The binding site on this SAF domain-containing protein from Alphaproteobacteria poses a mixed chemical problem: aliphatic and aromatic side chains lie among charged groups, spread over strands and loops. A binder has to cover nonpolar surface while leaving polar groups with either water or a partner. Here a helical minibinder of 63 residues is varied, and each variant is compared with the best design so far, called the reference. All structures and effects come from computation, and none from experiment.

Target sequence: MPLVEPAFILIHPLDNVLVCCRHCEPGLAVQIDGVCETLREPIGVGHKIARRPLAPGESVVKYGAPIGSVTVAVPTGGHVHGHNMRSDYLDSHTRQTANLREETQ

Starting binder sequence: PTAKDRRSALIALIAAKLNNGEKVTDKEKRRLARLVKDVGKLSGPYAIAIHKFAKKLLKRVNI

The two are predicted to dock like this:
């Protein structure tokens, strides 16, 4: 079937991530703000990819609100998930238990 | 996929349909209303952001 429906949706104009609407395999070509990118890893339903390059420490904005920050640089189309993102839930655990809340995203 | 992932996917789908002028089905409207209720019971900044956006989306769908 031709590419009729996009697999990734911009929920809010201020968001710097897109949301996956159906499971995607690596190698899928996607267009992000007119730029063609190729996914490098599997992206699950409801997961995020970067809408543009994100710098280490940069806030992840979803639904028009900051929900966490990336811990490393993420290129356009890169998976933004528990392995490279810190959620806002980590305040009480930041000193010893970083990554404890990876699955809250 | 987790419940959070399924919620994100539903919200994204409905938002995209509204932005494209596509019809949102009665089933999708009911699922969104249930999502708003369920997320309203959760705490933390992520849940607050989802709840706020989902409520606004539900208003758009019902207009």
């Amino acid at each position: 079937m031709p590419l009729v429906e996009p697999a990734f949706i911009l929920i809010h104009p201020l968001d710097n991530v897109l949301v996956c609407c159906r499971h995607c395999e690596p190698g899928l070509a996607v267009q992000i703000d007119g730029v063609c990118e190729t996914l490098r890893e599997p992206i699950g339903v409801g997961h995020k990819i970067a809408r543009r390059p994100l710098a280490p420490g940069e806030s992840v904005v979803k639904y028009g609100a900051p929900i966490g920050s990336v811990t490393v640089a993420v290129p356009t189309g890169g998976h933004v998930h528990g392995h490279n993102m810190r959620s806002d839930y980590l305040d009480s655990h930041t000193r010893q238990t970083a990554n404890l809340r990876e699955e809250t995203q | 996929p987790t419940a959070k992932d399924r919620r994100s996917a539903l919200i994204a789908l409905i938002a995209a349909k509204l932005n494209n002028g596509e019809k949102v089905t009665d089933k999708e409207k009911r699922r969104l209303a249930r999502l708003v209720k369920d997320v309203g019971k959760l705490s933390g900044p992520y849940a607050i952001a989802i709840h706020k956006f989902a409520k606004k989306l539900l208003k758009r769908v019902n207009i």

Mutating alanine 15 to valine, in the binder's first helix, puts the variant far ahead in the prediction. Alanine only grazes target Ile11, whereas valine rests against it, and the two extra methyl groups probably fill a hydrophobic gap. This variant becomes the reference.

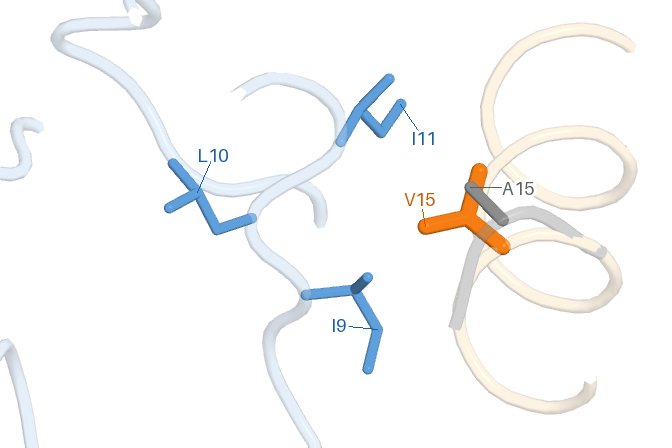
Alanine 15 to valine, with the old side chain gray, the new one orange, and target Ile9, Leu10 and Ile11 blue. Only one of the repeated predictions is pictured each time, with dashes for its possible hydrogen bonds; the text follows the consensus of the predictions, so the two can differ.

One turn away, changing the binder's isoleucine 11 to tryptophan comes out behind. Both side chains meet target Ile11 and Tyr63, but the binder shifts, gaining some nonpolar contacts and losing hydrogen bonds to target Lys62 and the Thr104 backbone. The indole may be too bulky to fit without displacing its neighbors.

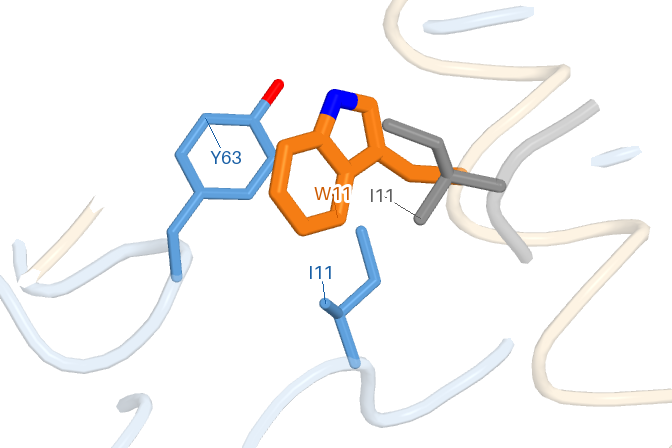
Binder isoleucine 11 to tryptophan, beside target Ile11 and Tyr63.

With alanine 12 to glutamate, also in the first helix, the design falls far behind in the prediction. Alanine nestles against target Ile9, Ile11 and Val19, while the variant cannot be placed reliably on the target. A larger, charged group is presumably costly to bury in this nonpolar patch.

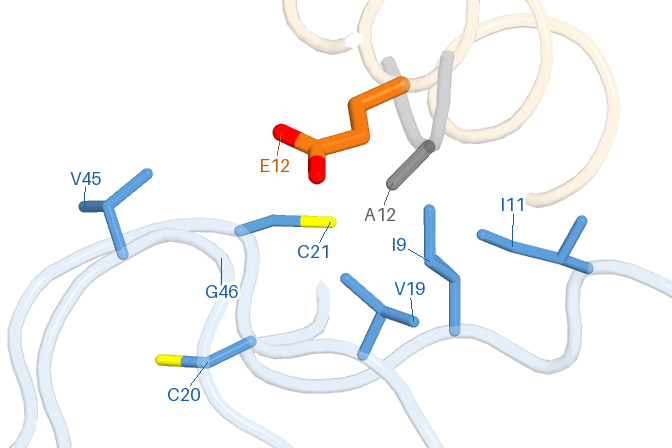
Alanine 12 to glutamate, with target residues including Ile9, Ile11 and Val19.

In the third helix, phenylalanine 53 to methionine comes out behind. Methionine still reaches target Ile11, His12 and Tyr63, but binder Lys4 loses its hydrogen bond to the target backbone, and binder Arg7 its salt bridge to target Glu103. The rigid ring may seat the binder better than a flexible thioether does.

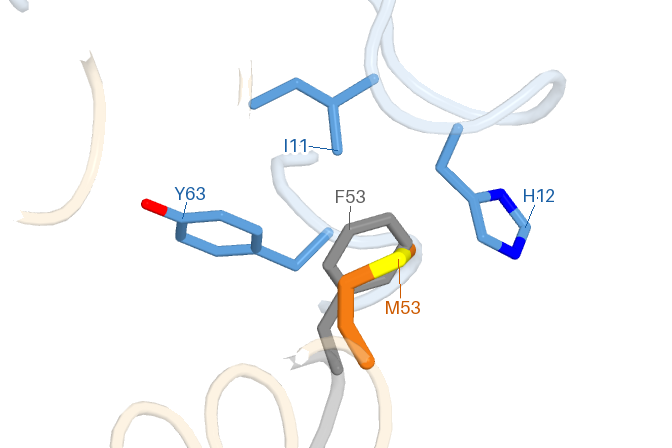
Phenylalanine 53 to methionine, beside target Ile11, His12 and Tyr63.

Serine 43 to valine, in the loop before the third helix, leaves the prediction about level. Serine brushes target Leu100 and Arg101, and valine settles more firmly on Leu100. The added nonpolar contact brings no evident benefit, so serine stays.

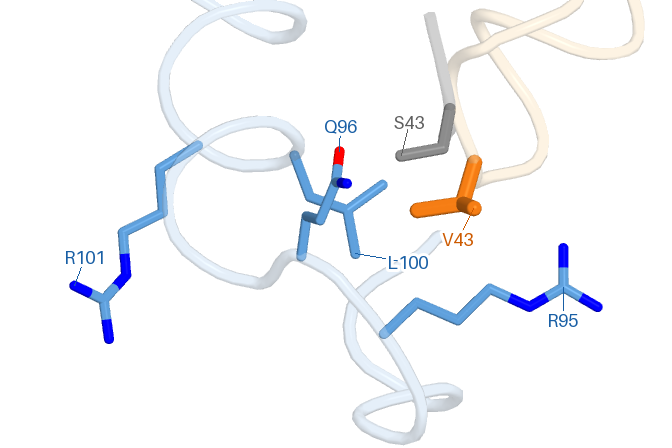
Serine 43 to valine, near target Arg95, Gln96, Leu100 and Arg101.

The variant carrying glutamate 22 to isoleucine, in the loop after the first helix, roughly ties with the reference and is not kept. It removes a negative charge from the vicinity of target Glu5, but isoleucine finds no lasting partner. Any repulsion between the carboxylates seems to cost little.

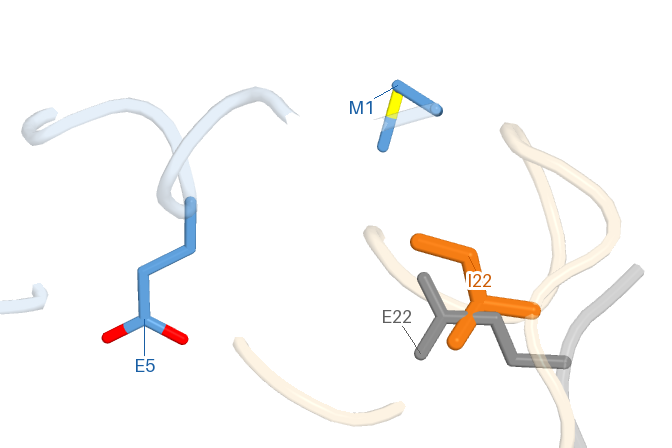
Glutamate 22 to isoleucine, near target Met1 and Glu5.

Made together, alanine 16 to tryptophan in the first helix and tyrosine 46 to leucine in the third come out ahead in the prediction. Alanine touches only target Ile9, while the broad indole also covers Leu3, Val4, Glu5 and Pro6. Leucine keeps the contact with target Ile67 but gives up tyrosine's others, including a hydrogen bond to Lys62. The binder shifts, and its Lys4, Asp5 and Arg7 lose polar interactions. The newly covered surface may outweigh these losses, although neither mutation can be credited alone. Both enter the reference.

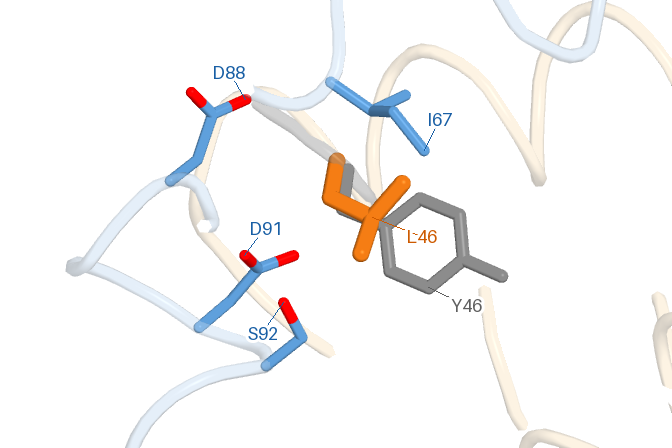
Tyrosine 46 to leucine, with the old binder laid onto the new pose, near target Ile67, Asp88, Asp91 and Ser92.

Alanine 47 to serine, in the third helix, makes little difference to the prediction. Neither residue holds a steady contact with the target. Although binder Asp5 regains its hydrogen bond to target His47, the mutation is not carried forward.

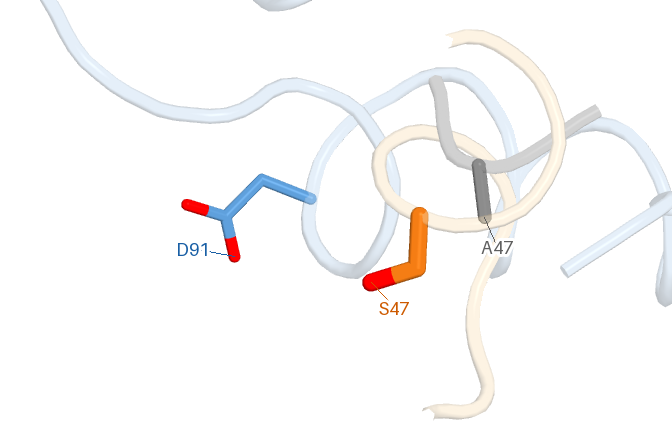
Alanine 47 to serine, near target Asp91.

Further along that helix, isoleucine 50 to glutamate moves the design ahead in the prediction. Isoleucine simply lies against target Tyr63; glutamate preserves that contact and adds a hydrogen bond, as suits a partner with both a ring and a hydroxyl. Hydrogen bonds from binder Lys4 to the target Thr104 backbone and from binder Asp5 to target His47 also return and may contribute. This variant is the new reference.

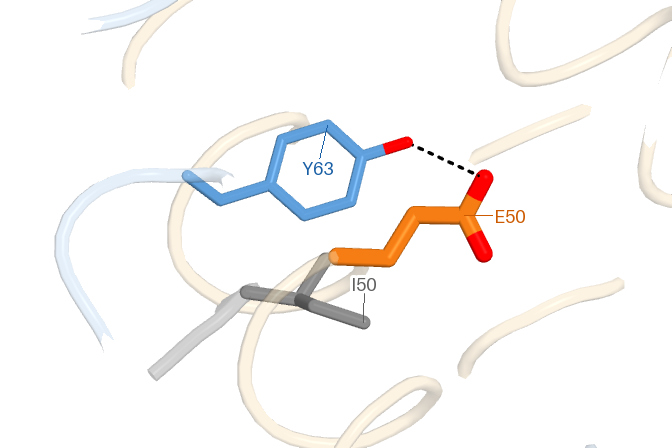
Isoleucine 50 to glutamate, beside target Tyr63.

The prediction is essentially unchanged by lysine 41 to glutamine in the second helix. Lysine skims target Leu100 and Arg101, and glutamine only Arg101, so the charge here appears unimportant. Lysine is retained.

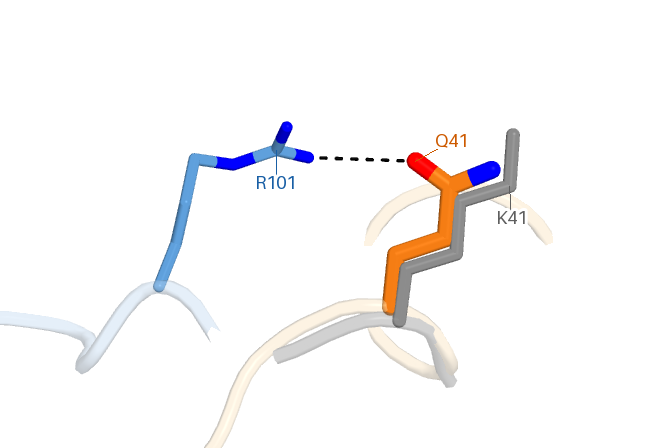
Lysine 41 to glutamine, near target Arg101.

Alanine 12 to tyrosine comes out behind the reference. The ring keeps target Ile9 and Val19 and reaches Cys21, but loses Ile11. Taken with the glutamate result, this suggests that a small side chain lets the first helix sit close to the hydrophobic patch.

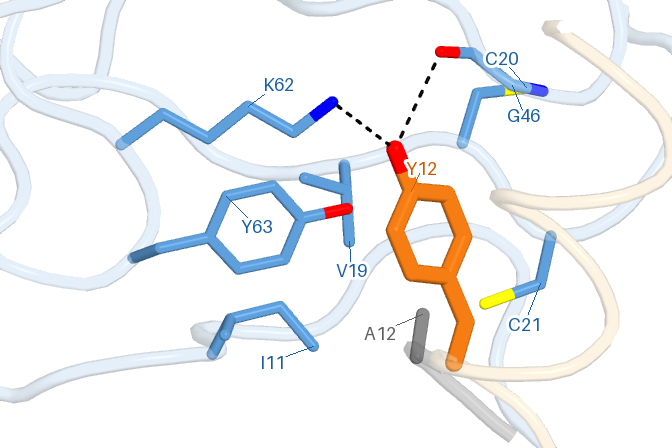
Alanine 12 to tyrosine, with target residues including Ile11, Val19 and Cys21.

At the start of the third helix, proline 45 to alanine comes out about even and is set aside. Proline contacts target Ile67 and Tyr89, alanine only Ile67, which implies that the Tyr89 contact adds little.

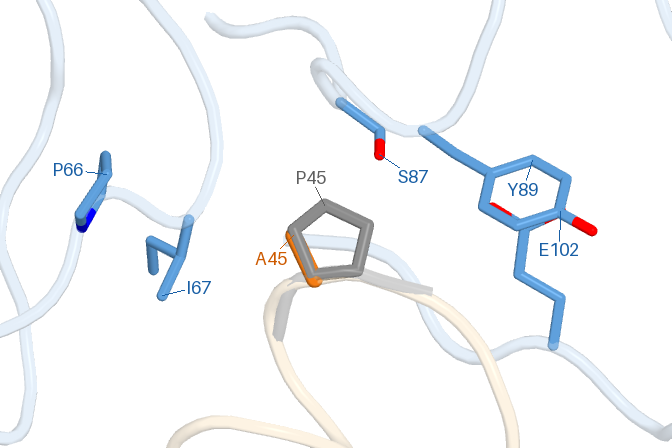
Proline 45 to alanine, with target residues including Pro66, Ile67 and Tyr89.

A variant combining leucine 13 to lysine in the first helix with glutamate 50 to proline in the third falls behind in the prediction. Lysine lies against target Glu5 as leucine does. Proline still touches target Tyr63 but loses the hydrogen bond, and contacts with target Gly46, Ile67 and Arg101 are lost elsewhere. The missing bond and proline's tendency to disturb helices are plausible causes, but the two mutations are not separated.

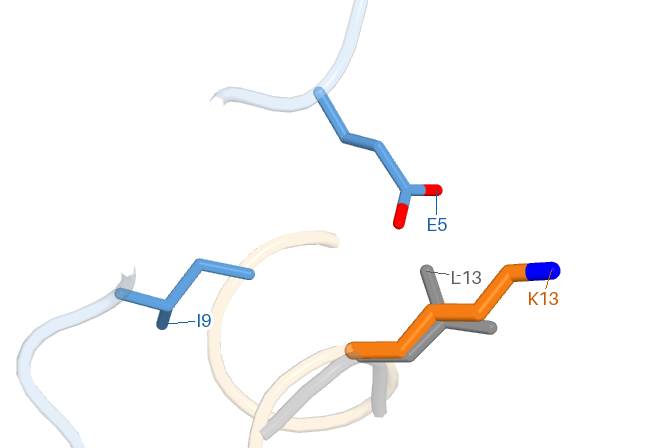
Leucine 13 to lysine, beside target Glu5 and Ile9.

Changing glutamate 50 to tyrosine leaves the design far behind. The ring meets target Tyr63 without hydrogen bonding to it, and binder Ser8, Leu42 and Pro45 lose contact with target Gly46, Arg101 and Ile67, respectively. Of the residues tried here, only glutamate forms the bond, and tyrosine's bulk may impose a further penalty.

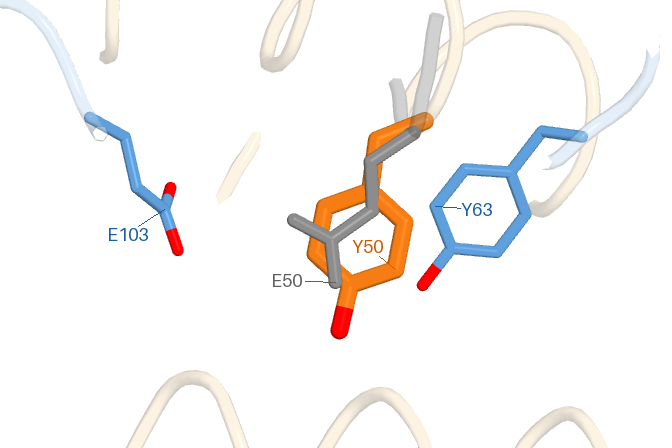
Glutamate 50 to tyrosine, near target Tyr63 and Glu103.

Tryptophan 16 to tyrosine runs level with the reference. The smaller ring keeps target Glu5, Pro6 and Ile9, and exchanges packing against Leu3 and Val4 for a hydrogen bond to the Val4 backbone. Either aromatic residue appears to suit this loop, and tryptophan stays.

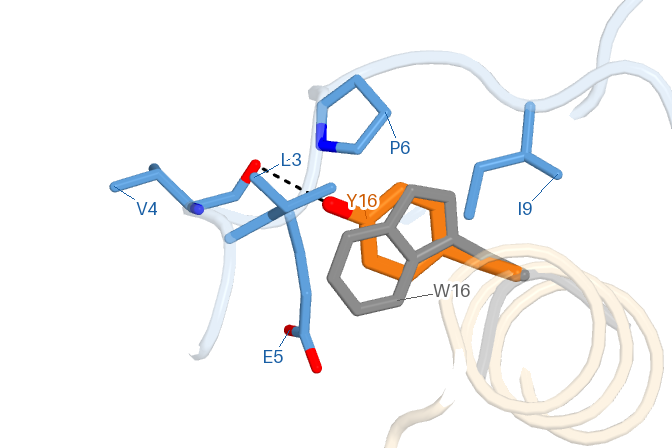
Tryptophan 16 to tyrosine, beside target Leu3, Val4, Glu5, Pro6 and Ile9.

With serine 8 to phenylalanine in the first helix, the design comes out neither ahead nor behind. Both residues contact target Gly46, and the ring reaches Glu103 and Gln105 at the expense of serine's hydrogen bond to Lys62. Binder Asp5 also loses its hydrogen bond, and binder Glu50 ends up near the like-charged target Glu103. Gains and losses seem to cancel, and serine remains.

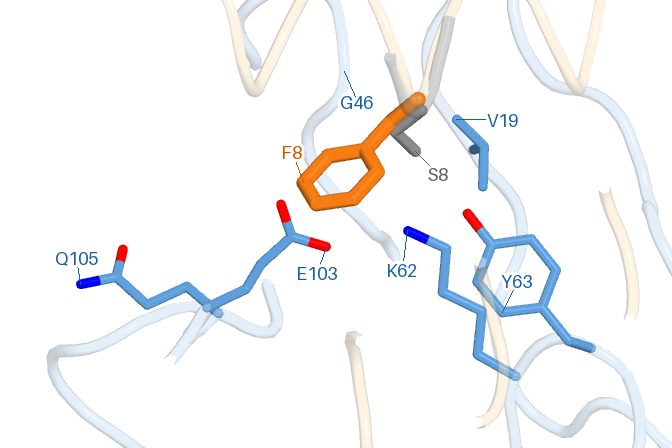
Serine 8 to phenylalanine, with target residues including Gly46, Lys62, Glu103 and Gln105.

At the binder's amino terminus, proline 1 to alanine has no appreciable effect on the prediction and is not adopted. Both residues make only glancing contact with target Val45.

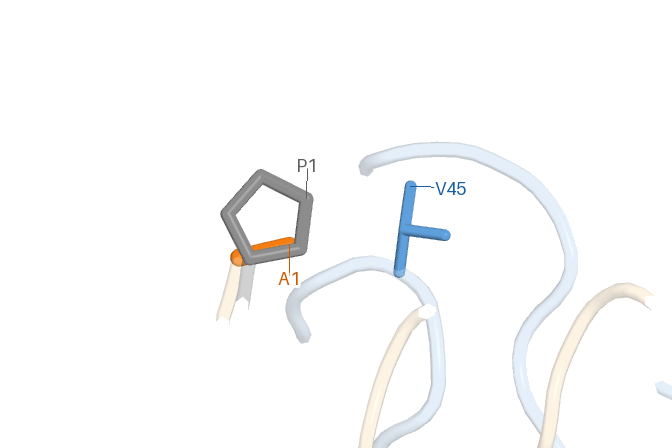
Proline 1 to alanine, near target Val45.

The loop mutation serine 43 to methionine comes out on a par with the reference. Serine now rests on target Leu100, and its backbone hydrogen bonds to the backbones of target Arg101 and Glu103. Methionine only brushes target Tyr89 and Arg101 through Glu103. The contacts do not explain why this loss is tolerated, and the reference stands.

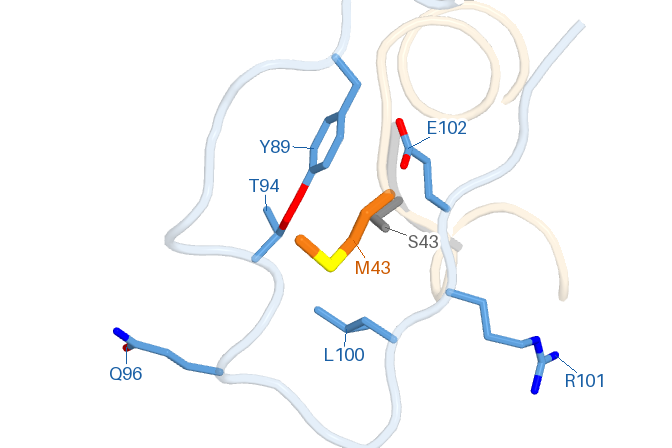
Serine 43 to methionine, with target residues including Tyr89, Leu100, Arg101 and Glu102.

The best design overall carries alanine 15 to valine, alanine 16 to tryptophan, tyrosine 46 to leucine and isoleucine 50 to glutamate. It comes out far ahead of the start in the prediction, and its interface is modelled with confidence.

Final binder sequence: PTAKDRRSALIALIVWKLNNGEKVTDKEKRRLARLVKDVGKLSGPLAIAEHKFAKKLLKRVNI

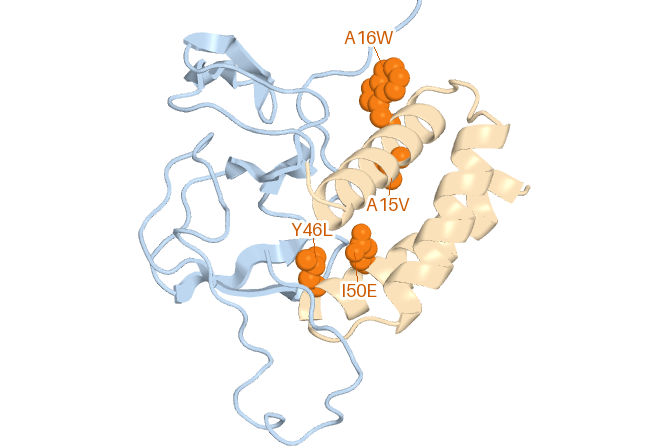
The final complex, with the target pale blue, the binder pale orange, and side chains that differ from the start as orange spheres.

The predictions favor a closely fitted nonpolar face over target Ile9, Ile11, Val19 and Tyr63. On the binder, this means isoleucine at 11, a small alanine at 12, valine at 15 and phenylalanine at 53. They also favor glutamate at 50, hydrogen bonded to target Tyr63, and tryptophan or tyrosine at 16 against the target's amino-terminal loop, assessed only in company with leucine at 46 on target Ile67. Binder Lys4, Asp5, Arg7 and Ser8 supply polar links to target Thr104, His47, Glu103 and Lys62, respectively, although Ser8 is replaceable.

The mutations tried at binder positions 1, 22, 41, 43, 45 and 47 matter little. The predictions argue against tryptophan at 11, bulk or negative charge at 12, methionine in place of the ring at 53, and replacements at 50 that give up the hydrogen bond to target Tyr63.